# Fitting a nanobody to a Vibrio DUF7683 protein

How do you grip a surface that is oily in one place and charged in the next? This site on a DUF7683 domain-containing protein from Vibrio mixes aromatic rings, acidic side chains and exposed backbone across its strands and loops. A binder has to cover the nonpolar parts while offering partners to the polar groups it takes away from water.

The target sequence: MKVCRSITQFSNQTEEYLGEYLLNSFDLPLFQEKFEETDSNDPMYACYPVREIHISFLSSYLDEKIQWDFEKYSYFLEATSI

The starting nanobody: QVQLVESGGGLVQAGGSLRLSCAASGFTSSIIQMGWYRQAPGKQRELVAAIRGDGATLYADFVEGRFTISRGNAKNTVYLQMNSLSVEDTAVYYCATAARDADGPFRTYWGQGTQVTVSS

Predicted complex (target, then binder):
């Protein structure tokens, strides 16, 4: 079954879901390393917080340029079935 | 105090069905994701299904359309409908909730687990 990967965005103030930015590609071993997932058999289907240290890495996997603002928003790497 | 309570596990014959329930309480901020993991003896824990705050779902490949995750009327309740069970589905099933406490870091909270045993 295919999986879609995205960066979800939430308001820090209201906790409301604001939308998502789809990844145009995904490299499991590299994402495991960057997001510190130590189990090499984990497909990273859990919800992973995105921090400022991830921005440069993520830029090559996104068609849209995210206007990052960690003061106002929280971002997560998530997966969904398609 | 955060608490996850699972129910619905048990013994079922192959081809049968079970419905797992998980109620989460004690959270002070929004839950981002709820889901079910399982662990069979000698294996690592693996995700079975998850549901996001917006209702989008995720299923592991081995589910193959047999299980359905859903949310209850109370936003902090999640169900797993398990159909067409086989002996390979025998495991302890854990409810998990990804959330950020109001003043704390993001973390995943786990239930104590419920045993599902499928006999041939």
């Amino acid at each position: 079954m295919k999986v879609c990967r995205s960066i979800t965005q939430f308001s820090n103030q209201t906790e409301e879901y604001l939308g998502e930015y789809l990844l145009n590609s995904f490299d499991l071993p590299l994402f495991q390393e960057k997001f510190e997932e130590t189990d090499s058999n984990d497909p990273m289907y859990a919800c992973y917080p995105v921090r400022e240290i991830h921005i440069s890495f993520l830029s090559s996997y996104l068609d849209e340029k995210i206007q990052w603002d960690f003061e106002k928003y929280s971002y997560f790497l998530e997966a969904t079935s398609i | 105090q955060v608490q996850l309570v699972e129910s619905g596990g048990g013994l079922v014959q192959a081809g049968g069905s079970l419905r797992l329930s998980c109620a989460a309480s004690g959270f002070t901020s929004s839950i981002i994701q709820m889901g079910w993991y399982r662990q069979a003896p000698g294996k690592q824990r693996e995700l079975v299904a998850a549901i996001r705050g917006d209702g989008a779902t995720l299923y592991a490949d081995f589910v193959e359309g047999r299980f359905t995750i859903s949310r209850g009327n109370a936003k902090n309740t999640v169900y797993l409908q398990m159909n067409s069970l086989s002996v390979e589905d025998t495991a302890v099933y854990y409810c998990a909730t990804a959330a950020r406490d109001a003043d704390g870091p993001f973390r995943t909270y786990w239930g104590q687990g419920t045993q599902v045993t499928v006999s041939s």

All structures here are computed, and each mutation's effect is inferred from those models rather than measured. Residues are numbered sequentially along each chain, without an antibody numbering scheme. Each round mutates the best design so far, the working design, and is compared with it.

## CDR2 and the end of the target chain

The binder's Leu58, in CDR2, rests against target Tyr45, Ala79 and Thr80, while its Arg100, in CDR3, only grazes target Asn12 and Ser74. What happens to complex formation with glycine in place of Leu58 and asparagine in place of Arg100?

It is predicted to be disfavoured, and no reliable pose emerges. Losing leucine's packing is the likelier cause, though the paired mutations leave that open.

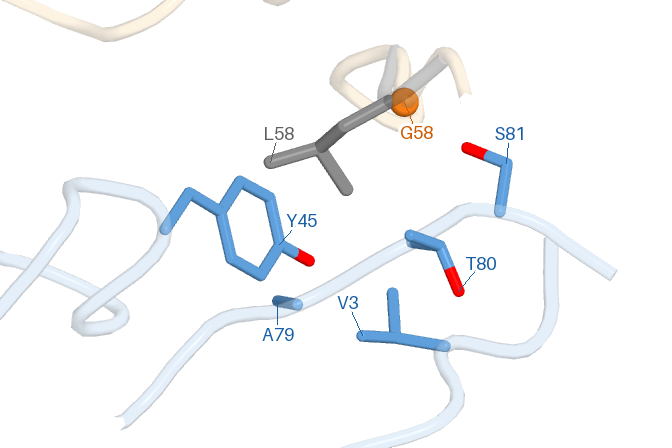
Glycine in place of Leu58, laid onto the earlier pose, with the old side chain gray, the new residue orange and target residues, including Tyr45, Ala79 and Thr80, blue. The close-ups each come from a single predicted structure, whose polar contacts are dashed; a bond that most other predictions lack is treated as absent in the text.

Next door, the binder's Thr57 makes a backbone-to-backbone hydrogen bond with target Ser81. Would leucine in place of Thr57 bind more weakly or more strongly?

Probably neither, as the prediction is roughly equal. The bond survives, presumably because it needs no particular side chain. Elsewhere, binder Arg52 picks up target Thr8, and binder Phe106 leaves target Cys47 and Pro49. A tie is not carried forward.

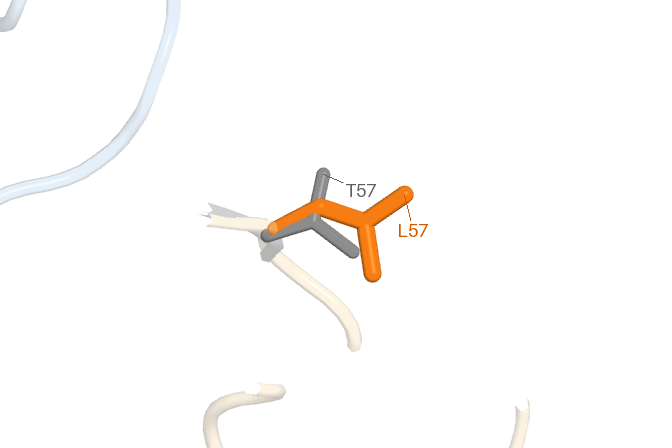
Leucine in place of Thr57, with no target residue near enough to draw.

## CDR1 at the target's cysteine

The binder's Gln33 lies against target Cys47. Is tryptophan in place of Gln33 bad news for binding?

No, the predicted news is neutral. The ring touches target Ala46 and Cys47, and binder Asp61 meets target Met1, while binder Phe106 loses that cysteine. There seems to be room for bulk, but little reward.

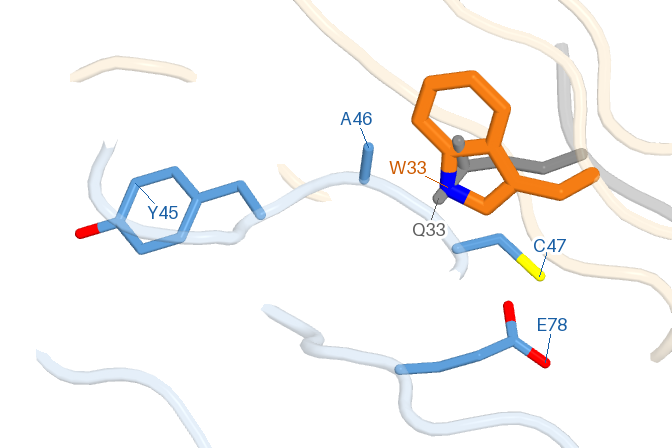
Tryptophan in place of Gln33, beside target Tyr45, Ala46, Cys47 and Glu78.

At that same contact with target Cys47, does threonine in place of Gln33 make the association less stable?

Yes, it is predicted to be less stable, and the model cannot place the binder with confidence. Perhaps a short, polar side chain covers the cysteine poorly. Glutamine stays.

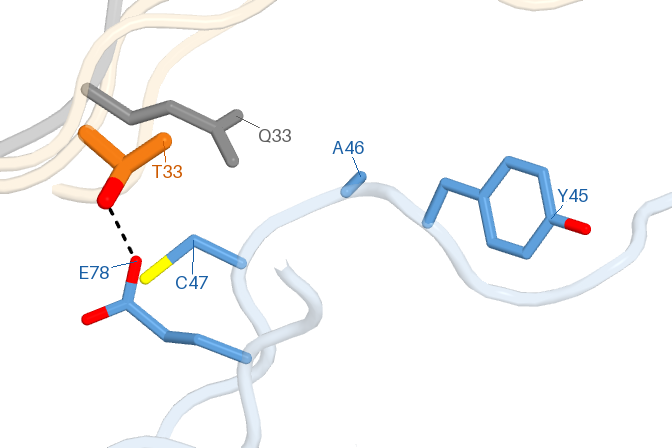
Threonine in place of Gln33, beside target Tyr45, Ala46, Cys47 and Glu78.

## CDR2 across the strands

The binder's Asp54 touches target Tyr17, and its Leu58 covers target Tyr45, Ala79 and Thr80. What do you expect from threonine in place of Asp54 together with histidine in place of Leu58?

Complex formation is predicted to be disfavoured, with no dependable structure to inspect. A flat, polar ring may suit leucine's spot badly, but either mutation could be responsible.

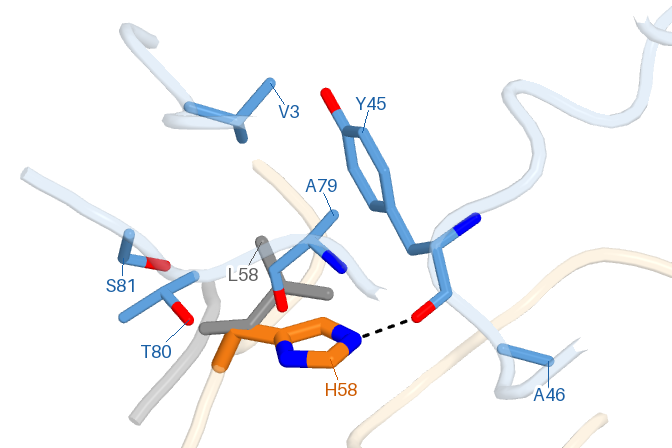
Histidine in place of Leu58, among target Val3, Tyr45, Ala79 and Thr80.

The binder's Arg52 forms a salt bridge with target Glu20 and lies along target Glu78 and Thr80. Would lysine in place of Arg52 give weaker binding, or stronger?

Weaker, the model suggests, and the pose is uncertain. Lysine keeps the charge, so arginine's longer reach or its broad, hydrogen-bonding guanidinium group probably matters.

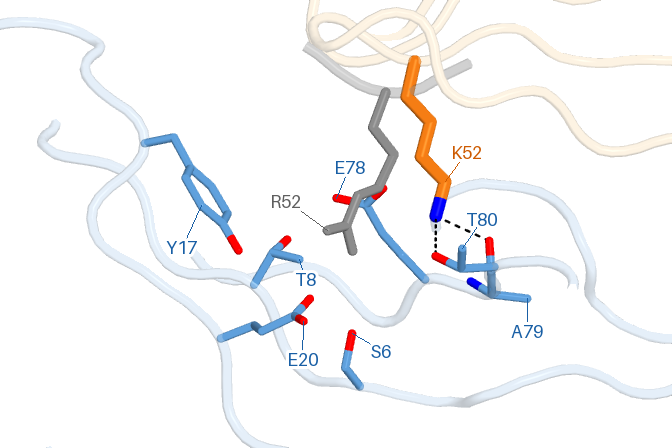
Lysine in place of Arg52, near target Glu20, Glu78 and Thr80.

Does valine in place of Arg52, the same partner of target Glu20, spell trouble?

Yes, predicted binding suffers, again without a settled pose. Valine offers neither charge nor reach, which fits our reading of lysine.

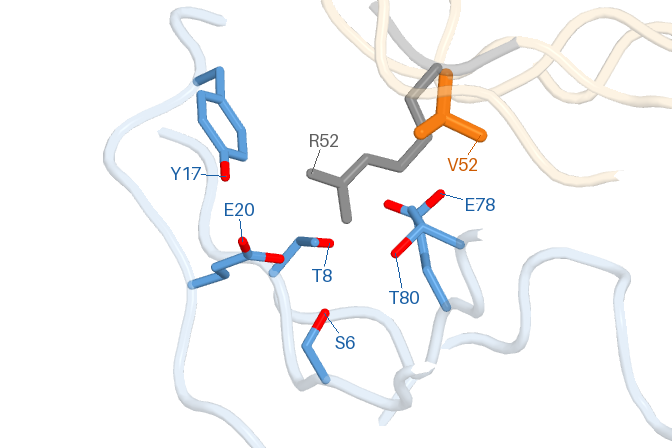
Valine in place of Arg52, laid onto the earlier pose near target Glu20, Glu78 and Thr80.

The binder's Tyr59 hydrogen-bonds through its backbone to target Ser81. Does glutamine in place of Tyr59 destabilise the association?

No, computed stability is about the same. Glutamine makes the same backbone bond, so the ring appears dispensable at the interface.

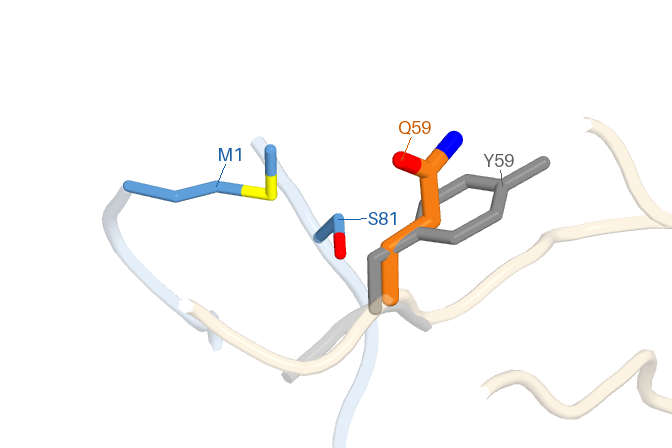
Glutamine in place of Tyr59, with target Met1 and Ser81.

Now take asparagine in place of Leu58 with serine in place of Tyr59. The leucine sits on target Tyr45, Ala79 and Thr80, and the tyrosine's backbone holds target Ser81. How does complex formation respond?

It is predicted to be disfavoured, and no trustworthy pose results. Since position 59 tolerates glutamine, suspicion falls on the polar asparagine, although serine is untested alone. The working design is still the starting sequence.

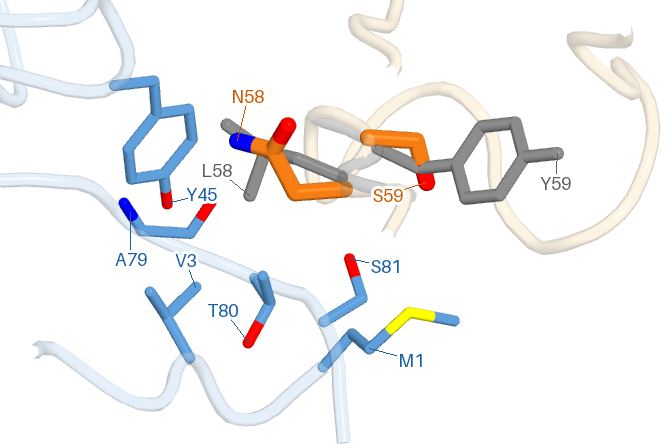
Asparagine in place of Leu58 and serine in place of Tyr59, laid onto the earlier pose near target Tyr45, Ala79, Thr80 and Ser81.

Against the same target Tyr45, Ala79 and Thr80, would isoleucine in place of Leu58 bind more weakly or more strongly?

Far more strongly, by prediction, and this becomes the working design. Isoleucine keeps those contacts and adds target Val3 and Ser81, while the binder's framework Asp61 gains a hydrogen bond to target Tyr45. The two side chains are isomers, so shape is the likely explanation: branching nearer the backbone seems to fit this patch better.

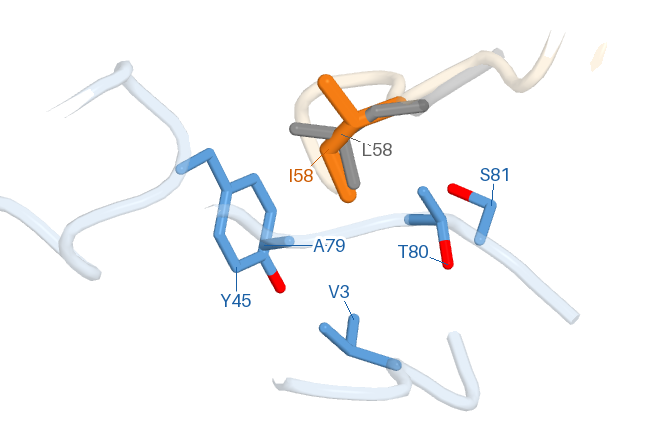
Isoleucine in place of Leu58, among target Val3, Tyr45, Ala79, Thr80 and Ser81.

## Around the target's cysteine, proline and phenylalanine

The binder's Ile58 now spans that patch, while its Ala98, in CDR3, scarcely reaches target Cys47. Is leucine in place of Ile58, together with methionine in place of Ala98, bad news?

No, predicted binding is about level, and the working design stands. Leucine gives up target Val3 and Ser81, and binder Asp61 loses its bond to target Tyr45. Methionine covers target Cys47, Pro49 and Phe76, taking the first two from binder Phe106, which gains target Ser74. Binder Arg52 also adds a hydrogen bond to target Ser6 and contact with target Thr8. Given the previous round, methionine probably offsets the cost of leucine.

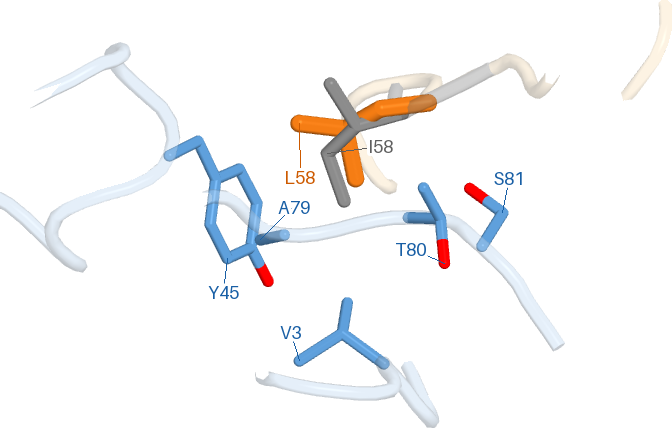
Leucine in place of Ile58, among target Val3, Tyr45, Ala79, Thr80 and Ser81.

The binder's Gln33 still leans on target Cys47. Does serine in place of Gln33 make the association less stable?

Yes, far less stable in the model. Serine still touches the cysteine, but binder Phe106 no longer does, and the hydrogen bonds from binder Tyr59 and Asp61 to target Ser81 and Tyr45 disappear. As with threonine, a small hydroxyl-bearing side chain seems unsuitable, here perhaps unsettling the wider interface.

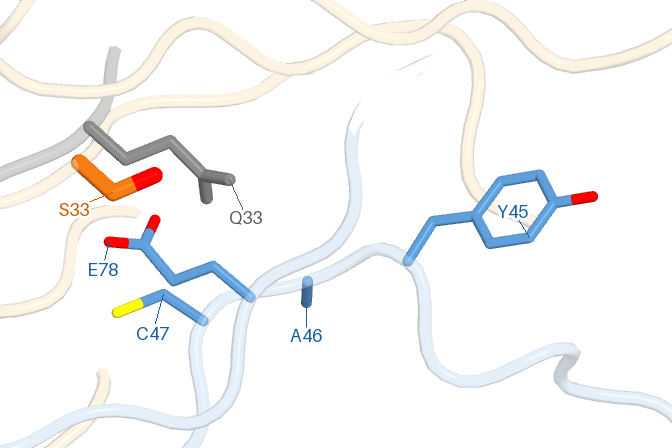
Serine in place of Gln33, beside target Tyr45, Ala46, Cys47 and Glu78.

What is your forecast for phenylalanine in place of Ala98, whose methyl group just brushes target Cys47?

Complex formation is predicted to be favoured, and Phe98 joins the working design. Its ring lies against target Cys47, Pro49 and Phe76, while binder Phe106 trades the first two for target Ser74. Like methionine, it probably fills nonpolar space that alanine leaves open.

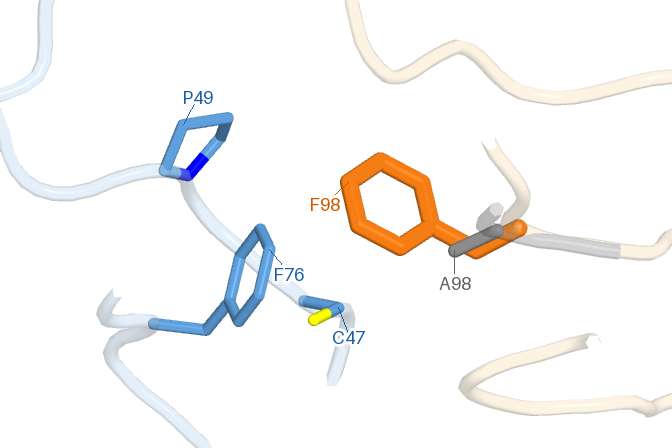
Phenylalanine in place of Ala98, with target Cys47, Pro49 and Phe76.

The binder's Phe106 now rests on target Ser74 and Phe76. Would tryptophan in place of Phe106 weaken binding or strengthen it?

Neither, it appears, for the two are predicted to be roughly equal. Tryptophan touches the same residues, so its extra area seems to go unused. Phenylalanine stays.

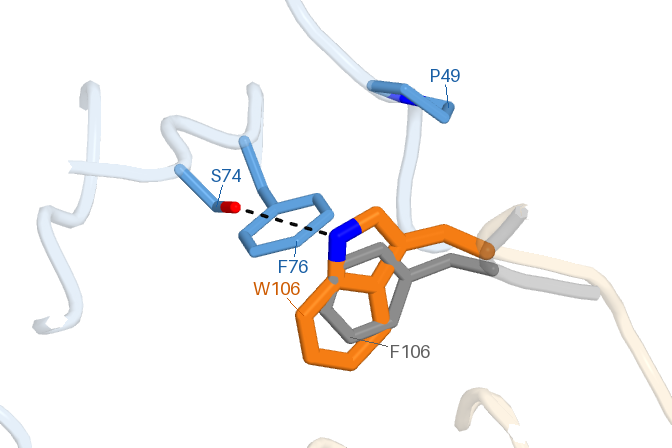
Tryptophan in place of Phe106, with target Pro49, Ser74 and Phe76.

## CDR1 from the acidic loop to the aromatic rings

In the working design, Ser29 hydrogen-bonds to target Glu15, and Gln33 now only skims target Tyr45, Ala46, Cys47 and Glu78. Does binding suffer with arginine in place of Ser29 and valine in place of Gln33?

No, predicted binding rises, and both mutations are carried forward. Arginine forms a salt bridge with target Glu15, valine settles against target Cys47, and binder Asp54 regains contact with target Tyr17. Charge pairing and nonpolar packing may both help, since valine has a methyl where threonine has a hydroxyl, but neither mutation can claim the credit alone.

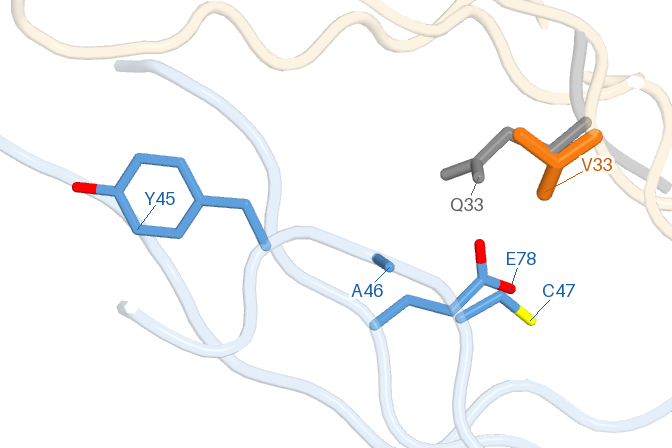
Valine in place of Gln33, beside target Tyr45, Ala46, Cys47 and Glu78.

The binder's Ile32 nestles against target Phe10 and Phe76. Does asparagine in place of Ile32 loosen the association?

Yes, it is predicted to be much less stable. Asparagine keeps only target Phe10, and binder Val33 loses target Cys47. A polar amide is probably a poor substitute for hydrocarbon against these rings.

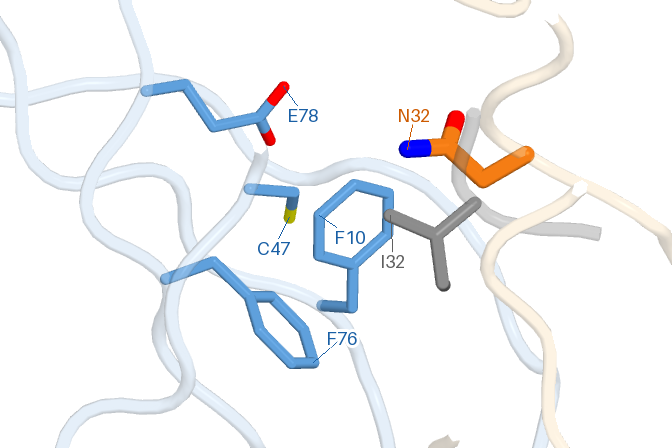
Asparagine in place of Ile32, near target Phe10, Cys47 and Phe76.

The binder's Arg29 both touches target Glu15 and pairs with its charge. What does phenylalanine in place of Arg29 do to complex formation?

It is predicted to be disfavoured, so arginine stays. The ring still touches the glutamate but cannot form a salt bridge, and binder Ser30 loses its packing there. Contact alone seems a poor replacement for charge pairing.

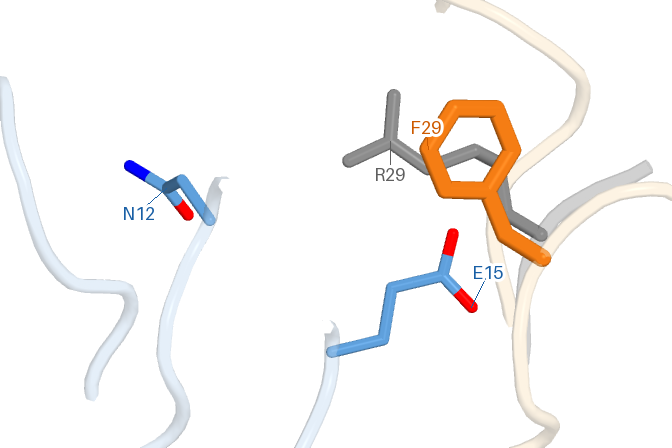
Phenylalanine in place of Arg29, with target Asn12 and Glu15.

## The whole interface

The best design overall carries Arg29, Val33, Ile58 and Phe98. It is predicted to bind far better than the start, with a confidently modelled interface.

Its sequence: QVQLVESGGGLVQAGGSLRLSCAASGFTRSIIVMGWYRQAPGKQRELVAAIRGDGATIYADFVEGRFTISRGNAKNTVYLQMNSLSVEDTAVYYCATFARDADGPFRTYWGQGTQVTVSS

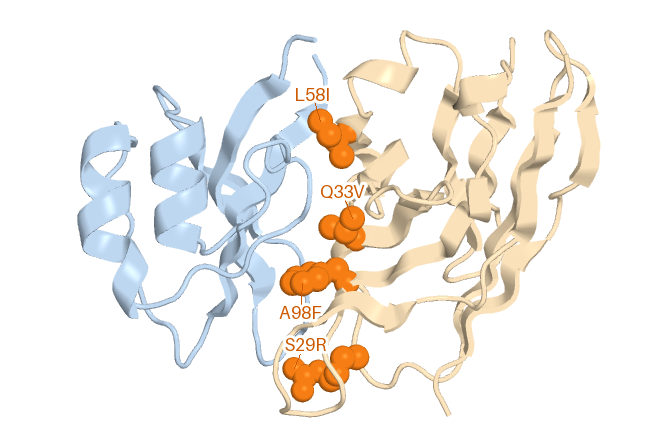
The final complex, with the target pale blue, the binder pale orange and the side chains that differ from the start as orange spheres.

So what does this target want? The predictions favour well-fitted hydrophobic side chains on the binder: isoleucine at 58 against target Val3, Tyr45 and Ala79 to Ser81, isoleucine at 32 against target Phe10 and Phe76, and a large nonpolar residue such as phenylalanine at 98 over target Cys47, Pro49 and Phe76.

They also favour arginine at binder position 52 for target Glu20 and at 29 for target Glu15. Valine at 33 fits against target Cys47, though its gain is seen only together with binder Arg29. Binder positions 57 and 59 hold target Ser81 through their backbones, and each tolerates the single mutation tried.

The predictions argue against replacing binder Arg52, even with lysine, and against asparagine at 32, serine or threonine at 33, and phenylalanine at 29. Glycine and polar residues at 58 also look unfavourable, on the evidence of paired mutations. Tryptophan at 33 or 106 brings no predicted gain, so added bulk seems to pay only where there is a nonpolar gap to fill.